The target is a protein from Opitutaceae annotated as a DNA mimic protein DMP19 C-terminal domain-containing protein; the sequence shown may be one domain of it.

Target sequence: MNADLAMQRALDRLKRLGFAGLSEEEKTLAAIWHFESKVANAGFERYFKTVDGELARHAPAAFRAVEARTQAEIAEQANAVFGPGGVPTDPRLREQALRTLSDEARRTFDALERRYFESARDLEDRLARYLERHAPAAR

The site studied here is mostly helical and rich in charge. The target's K38, R46, K49, R106, R107, R114 and R121 are basic, while its E45, D110 and E113 are acidic. Between them lie the aromatic F117 and a small or polar stretch, V39, A40, N41, A42 and G43.

The binder is an 82-residue minibinder, and its starting design has no dependable predicted pose on the target.

Starting binder: SVTNKDIFAEIMIYPGDEPLLREFKEIMEDLDEAEEGSDDFKETLKALDELADDALKKAKDDVDKAIAAKMKELAQFLHAQQ

Modelled complex:
């Protein structure tokens, strides 16, 4: 199964079953896809407005699972902007926190976005290797 | 292949005018919120064109001109997808 098909399947199952119903591999794929699709197109504020809080909390572990250490650090530092309690899972609380971001927090997001865009462009290779390691038996 | 995320990343890497880049990000957030093909999407895309044109008029150096040109390229790319 190629990475695009595995990603589409994970997102379909997320919609049907919710985060808790996903396998660890599906959680990894869904968290990375949501992170990439929002941060790369509109930045961290939009990402946090639209992501499920459970996926946002899982993103650092997801990037570590695919051995994308720089991206895992970026995701963890972005989550830390919300303070020691982490990313609020309640979307209303998360939106409130985003509306009251300090200028320093906004500059932190901008700097993390730049780090993400300047990071090595090997995420596709890492996803492919991850899927090969976790491929089901051929049948 | 070139995607809108590639062009967005190129713009955000430039050490450009901070208020311009902030306004650009706000437009991109509005585009992401709007439904593709909707009147809101088209109006926000027109706002991106206008921001790029204004930025080009006000540009004082080659970096600001490059940012404005990339914003125009992004608007053209997104318009072609409608």
């Amino acid at each position: 199964m190629n990475a695009d098909l595995a990603m589409q399947r994970a997102l379909d199952r997320l919609k049907r079953l919710g985060f808790a119903g996903l396998s660890e591999e599906e959680k990894t794929l869904a968290a990375i896809w949501h992170f990439e699709s929002k941060v790369a197109n509109a930045g961290f504020e939009r990402y946090f407005k639209t992501v499920d809080g459970e996926l946002a909390r899982h993103a650092p572990a997801a990037f570590r699972a695919v051995e994308a250490r720089t991206q895992a650090e970026i995701a963890e530092q972005a989550n830390a902007v919300f303070g020691p309690g982490g990313v609020p899972t309640d979307p209303r609380l998360r939106e409130q926190a985003l509306r009251t971001l300090s200028d320093e927090a906004r500059r932190t997001f901008d700097a993390l976005e730049r780090r993400y865009f300047e990071s090595a462009r090997d995420l596709e290779d890492r996803l492919a290797r991850y899927l090969e390691r976790h491929a089901p038996a051929a049948r | 292949s070139v995607t809108n995320k590639d062009i967005f990343a190129e713009i955000m890497i430039y050490p450009g005018d901070e208020p311009l880049l902030r306004e650009f990000k706000e437009i991109m957030e509005d585009l992401d919120e709007a439904e593709e093909g909707s009147d809101d999407f088209k109006e926000t895309l027109k706002a991106l064109d206008e921001l790029a044109d204004d930025a080009l008029k006000k540009a004082k150096d080659d970096v600001d001109k490059a940012i404005a040109a990339k914003m125009k390229e992004l608007a053209q790319f997104l318009h072609a997808q409608q």

Structures and binding outcomes alike are computed, not measured, and would need experimental confirmation. Each candidate is compared with the current lead, the best design so far.

### Candidate 1: P15E and D64S

P15E lies in the loop after the binder's helix 1, and D64S in helix 4. Together they are predicted to boost binding, and the pair becomes the current lead. The binder's E15 now lies against the target's R114, where opposite charges probably help. S64 has no steady target contact. With no reliable starting pose, the old contacts cannot be compared.

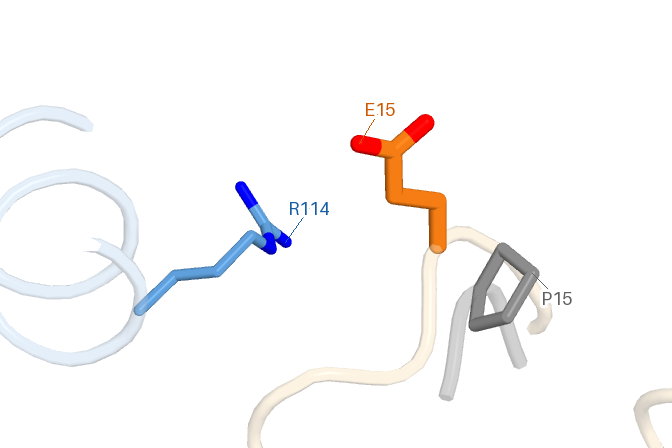
P15E beside the target's R114, with the old side chain in gray, the new one in orange and the target in blue. Each close-up shows one of several predicted models, with close polar atoms joined by dashes; the discussion ignores those that don't recur across predictions.

### Candidate 2: K5I and A9K

Both mutations are in the binder's helix 1. Predicted affinity falls, so the current lead stays. In the lead, K5 rests against the target's A40 and N41, and A9 against F117. The mutant has no reliable pose, so its new contacts cannot be read. A9K may suffer from placing a bulky positive charge where a small side chain met an aromatic ring, but the two effects are not separated.

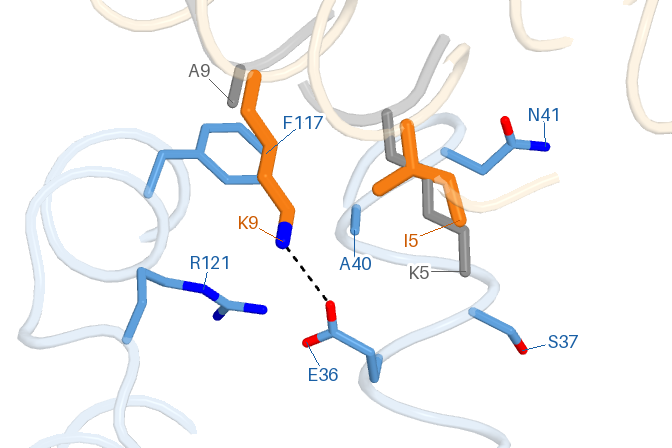
K5I and A9K, with the target's A40, N41, F117 and R121 among the residues drawn.

### Candidate 3: F8A and E33Q

F8A is in helix 1 and E33Q in helix 2. Computed binding goes down sharply, and the lead is kept. F8 had covered the target's A40, N41, A42 and F117, while E33 formed a salt bridge with R46. The pair removes a large aromatic surface and a negative charge, either of which could plausibly account for the loss.

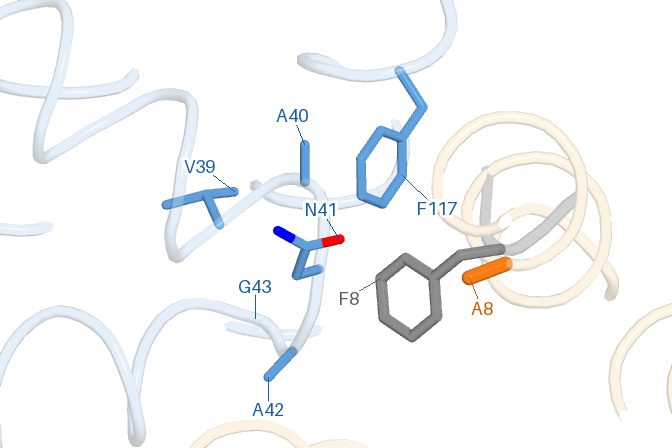
F8A laid onto the earlier pose, near the target's A40, N41, A42 and F117.

### Candidate 4: Y14F and E15Y

These neighbors sit in the loop after helix 1. The double mutation is predicted to diminish binding and is not carried forward. Before it, Y14 makes only slight contact with the target's R114, whereas E15 lies firmly against it. Replacing E15 with an uncharged tyrosine probably gives up a favorable charge match, though Y14F may contribute too.

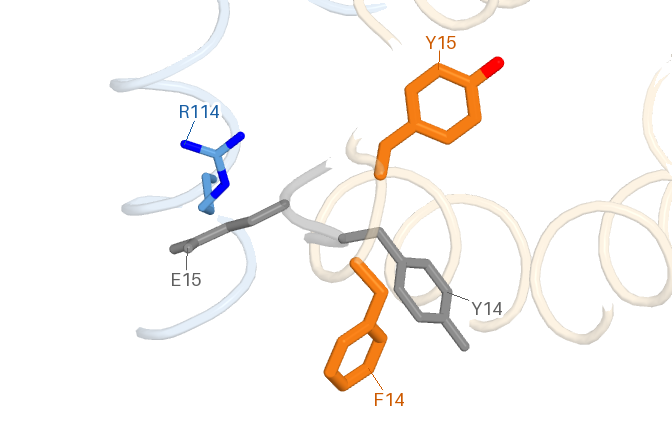
Y14F and E15Y laid onto the earlier pose, beside the target's R114.

### Candidate 5: I13K and V63K

I13K is in helix 1 and V63K in helix 4. Predicted affinity rises, and both mutations join the current lead. I13 had touched the target's R114; K13 instead meets F117 and E118, where a positive charge probably suits the acidic E118. K63 has no steady target contact. Elsewhere, the binder's M12 gains E113 and E18 gains a salt bridge with R107, while N4 and K5 lose contacts at A40 and N41.

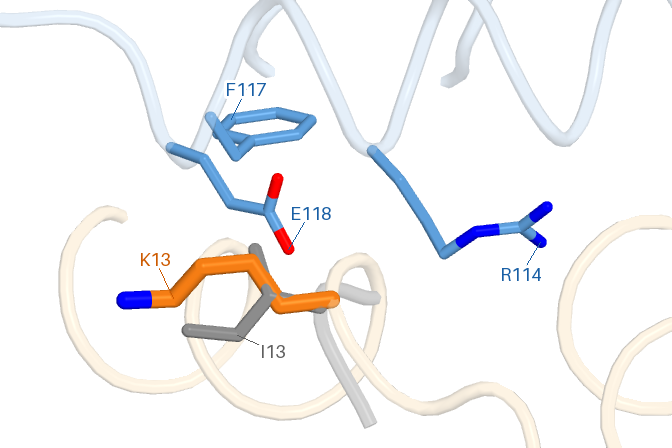
I13K near the target's R114, F117 and E118.

### Candidate 6: A9R and K13M

Both mutations fall in helix 1. Computed binding goes down, leaving the current lead in place. R9 still touches the target's F117 but brings its positive charge near R121, a likely source of repulsion. M13 keeps the contacts of K13 with F117 and E118, without the charge. The binder's E18 also loses its salt bridge with R107, and the pair's effects cannot be divided.

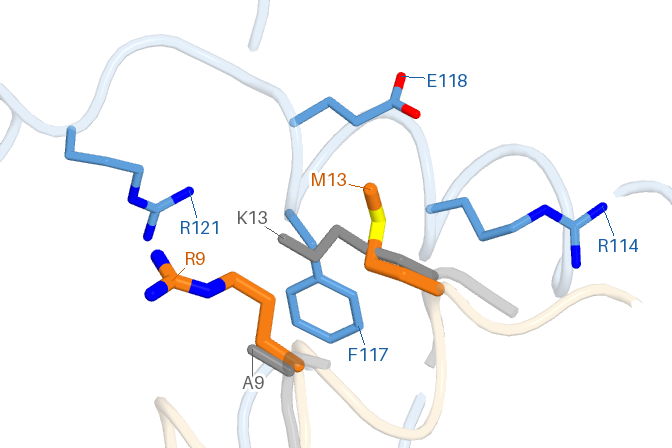
A9R and K13M, near the target's R114, F117, E118 and R121.

### Candidate 7: T44V and E50K

Both positions are in the binder's helix 3. The pair is predicted to boost binding and becomes part of the current lead. Neither the old nor the new side chains have a steady target contact, so the contacts do not explain the gain.

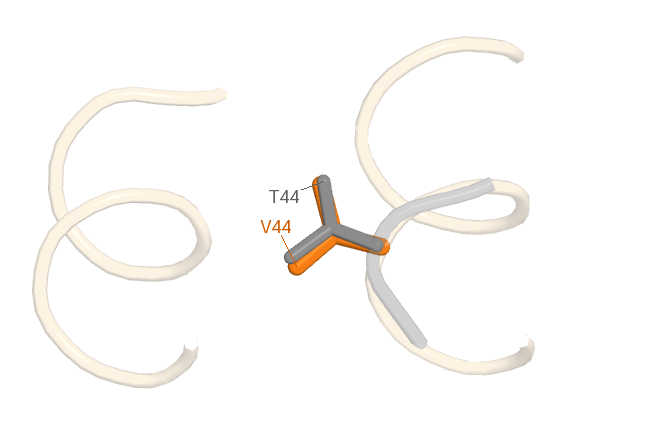
T44V, with no target residue close enough to be drawn.

### Candidate 8: K5F and M28L

K5F is in helix 1 and M28L in helix 2. Predicted affinity falls steeply, and the lead does not change. K5 had only a light contact with the target's N41, and M28 light contacts with N41 and A42. Swapping a charged side chain for a greasy aromatic one may be poorly tolerated at position 5, but M28L was tested alongside it and no reliable mutant pose settles the matter.

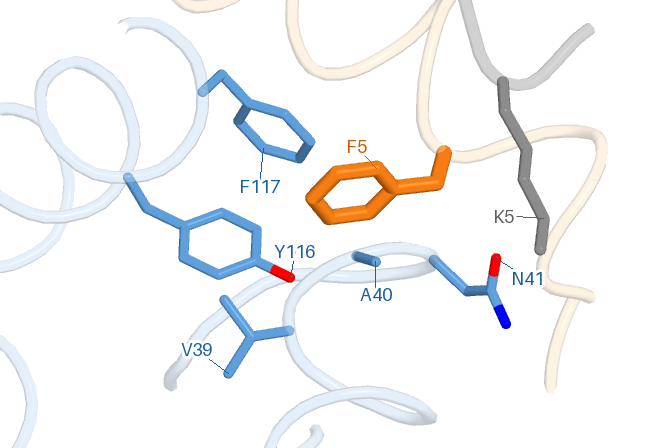
K5F laid onto the earlier pose, near the target's A40, N41 and F117.

### Candidate 9: K25R and E29R

Both mutations are in helix 2. They are predicted to diminish binding severely, so the lead survives. K25 had bridged the target's acidic D110 and E113, and E29 had paired with K49 while lying against R46. E29R reverses the charge beside those two basic residues, a probable cause of repulsion. K25R preserves its charge, and its share of the loss is unknown.

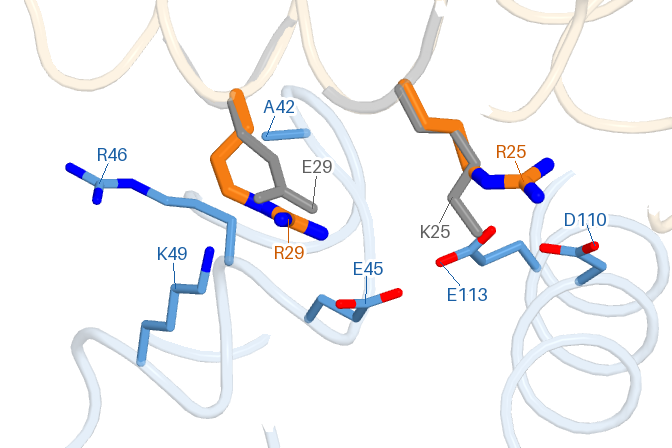
K25R and E29R laid onto the earlier pose, near the target's R46, K49, D110 and E113.

### Candidate 10: E15F and E33A

E15F is in the loop after helix 1, E33A in helix 2. Computed binding goes down by a large margin, and the current lead stands. E15 had formed a salt bridge with the target's R114, and E33 had lain against R46. Both mutations remove a negative charge next to an arginine, which probably weakens the match.

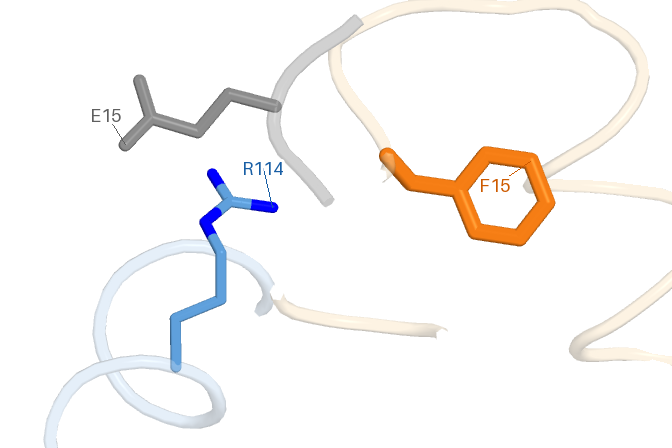
E15F beside the target's R114.

### Candidate 11: E15A and E18V

The loop mutation E15A is paired with E18V in helix 2. Predicted affinity falls far below that of the lead, which is retained. Salt bridges from E15 to the target's R114 and from E18 to R107 both disappear; A15 only grazes R114, and V18 has no steady contact. Losing two negative charges opposite two arginines is the likely reason.

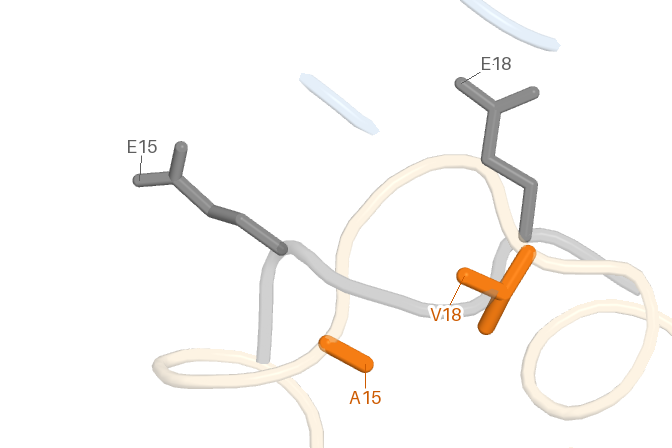
E15A and E18V, with the old binder laid onto the new pose and no target residue close enough to be drawn.

### Candidate 12: E15M and D32N

E15M is again in the loop, while D32N is in helix 2. The pair is predicted to diminish binding greatly and is dropped. The lead's E15 bridges the target's R114, and its D32 bridges K38 and R46. Asparagine is close to aspartate in size but uncharged, so lost charge pairing is a reasonable inference at both positions.

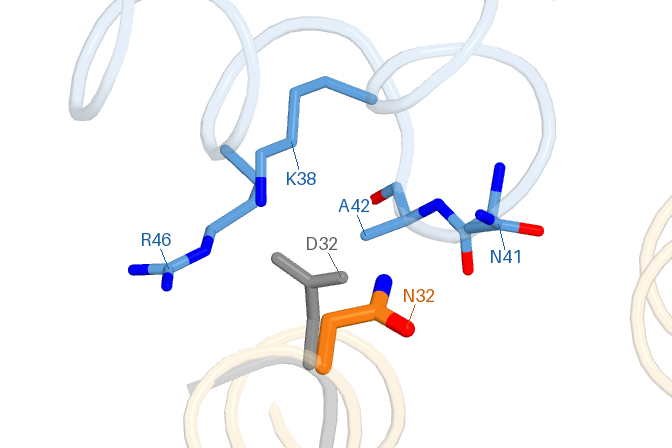
D32N laid onto the earlier pose, near the target's K38, N41, A42 and R46.

### Candidate 13: L21V and R22E

These adjacent mutations are in helix 2. Computed binding goes down heavily, and the lead remains. L21 had made only a slight contact with the target's D110, while R22 had bridged E45 and lain against R106. R22E sets a negative charge near the acidic E45, probably turning attraction into repulsion; any effect of L21V is not isolated.

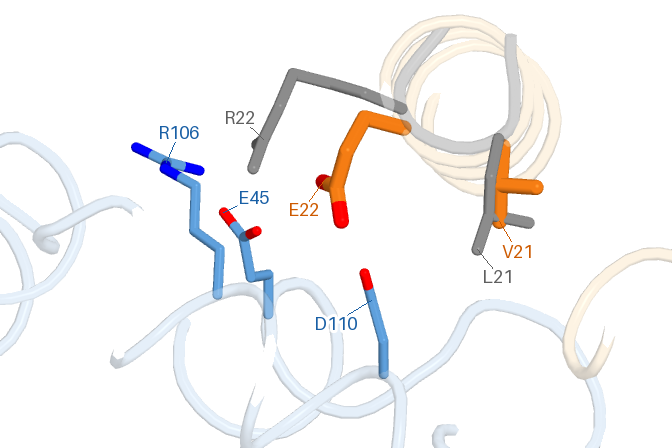
L21V and R22E laid onto the earlier pose, near the target's E45, R106 and D110.

### Candidate 14: N4Q and H79L

N4Q is in helix 1 and H79L in helix 4. Predicted affinity rises, and both mutations enter the current lead. N4 had no steady contact, but the longer Q4 hydrogen-bonds to the backbone of the target's N41, perhaps because of its extra reach. L79 touches nothing on the target. Nearby, K5 gains a salt bridge with E36, while M12 gives up contacts with E113 and F117.

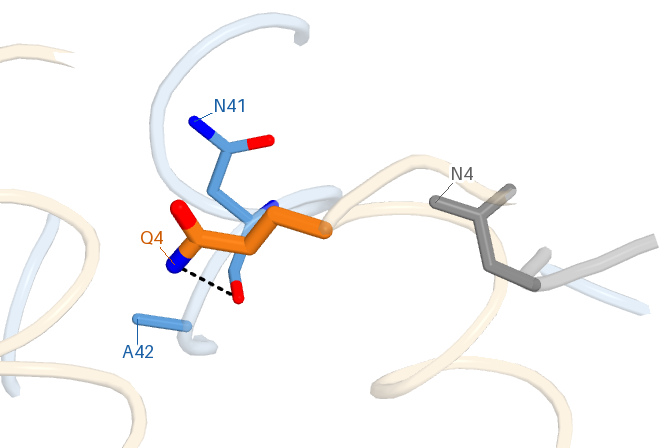
N4Q near the target's N41 and A42, with the old binder laid onto the new pose.

### Candidate 15: E29D and D32F

Both mutations are in helix 2. They are predicted to diminish binding by a wide margin, and the lead is unchanged. D29 still forms salt bridges with the target's R46 and K49. F32 lies against K38, N41 and R46, but D32's salt bridges with K38 and R46 and its hydrogen bond to N41 are gone. Surface contact probably does not make up for that lost charge.

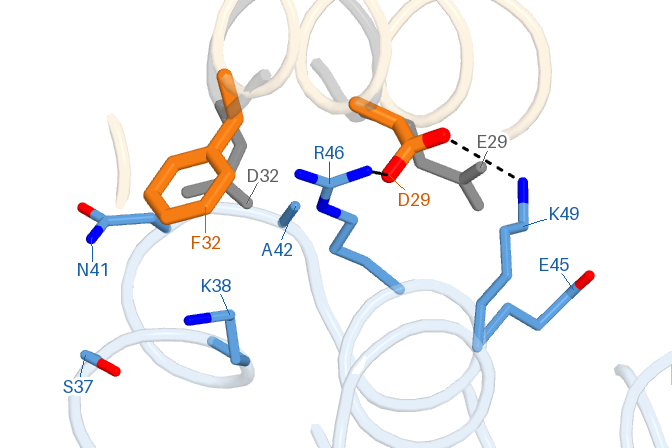
E29D and D32F, near the target's K38, N41, R46 and K49.

### Candidate 16: S1G and F77K

S1G is at the start of the binder and F77K is in helix 4. Computed binding goes up, and the pair is adopted into the current lead. Neither position has a steady target contact before or after. M12 regains E113 and adds R114, but K5 loses its salt bridge with E36 and comes near the like-charged R121. These mixed shifts do not clearly explain the gain.

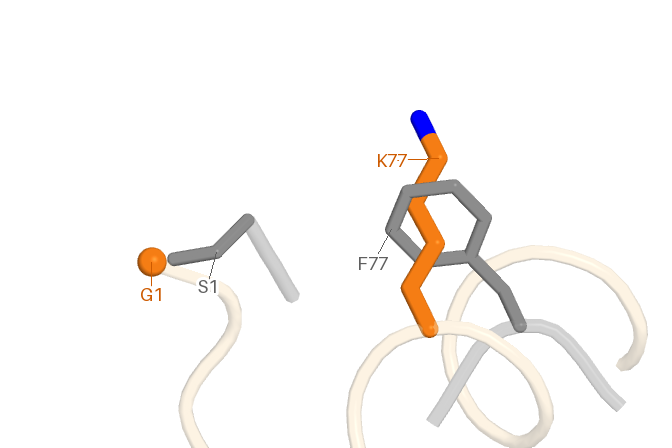
S1G and F77K, with no target residue close enough to be drawn.

### The best design

Candidate 16 is the overall best, with predicted binding far stronger than that of the starting design and a confident modelled interface.

Final binder: GVTQKDIFAEIMKYEGDEPLLREFKEIMEDLDEAEEGSDDFKEVLKALDKLADDALKKAKDDKSKAIAAKMKELAQKLLAQQ

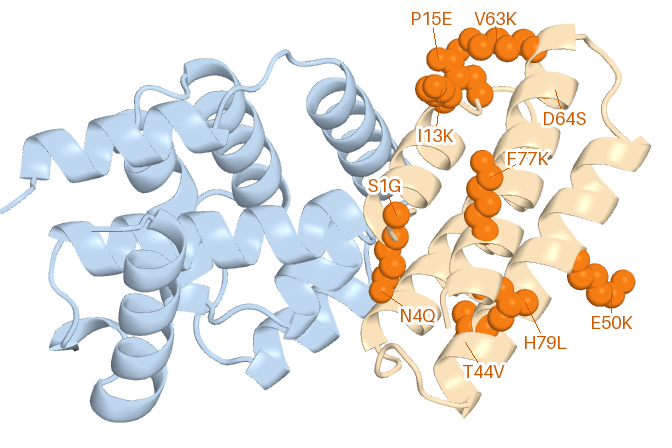
The whole complex, with the target in pale blue, the binder in pale orange and side chains that differ from the start as orange spheres.

### What this target wants from a binder

The predictions favor a binder whose helices 1 and 2 carry the interface. In helix 1, F8 supplies aromatic surface against the target's N41, A42, G43 and F117, and M12 covers D110, E113, R114 and F117. A9 is best kept small: lysine and arginine both accompanied losses there. At position 5, lysine outlasted isoleucine and phenylalanine, and at position 4 glutamine can reach N41. All these comparisons involved paired mutations.

Helix 2 calls for charges matched to the target. Acidic E18, E29, D32 and E33 face basic residues among K38, R46, K49 and R107, while basic R22 and K25 face the acidic D110 and E113. Every mutation that removed or reversed one of these charges came with a large predicted loss, though always alongside a second mutation.

In the loop, glutamate at position 15 fared better than tyrosine, phenylalanine, alanine or methionine, again in pairs. Its contact with R114 is absent from the final model, where M12 and the backbone of Y14 engage that arginine, so its role there is less certain.

What to avoid, then, is placing like charges together, trading the helix 2 acids for neutral or greasy side chains, and trimming F8. Gains also came with mutations far from the target, and the contacts offer no clear rule for those.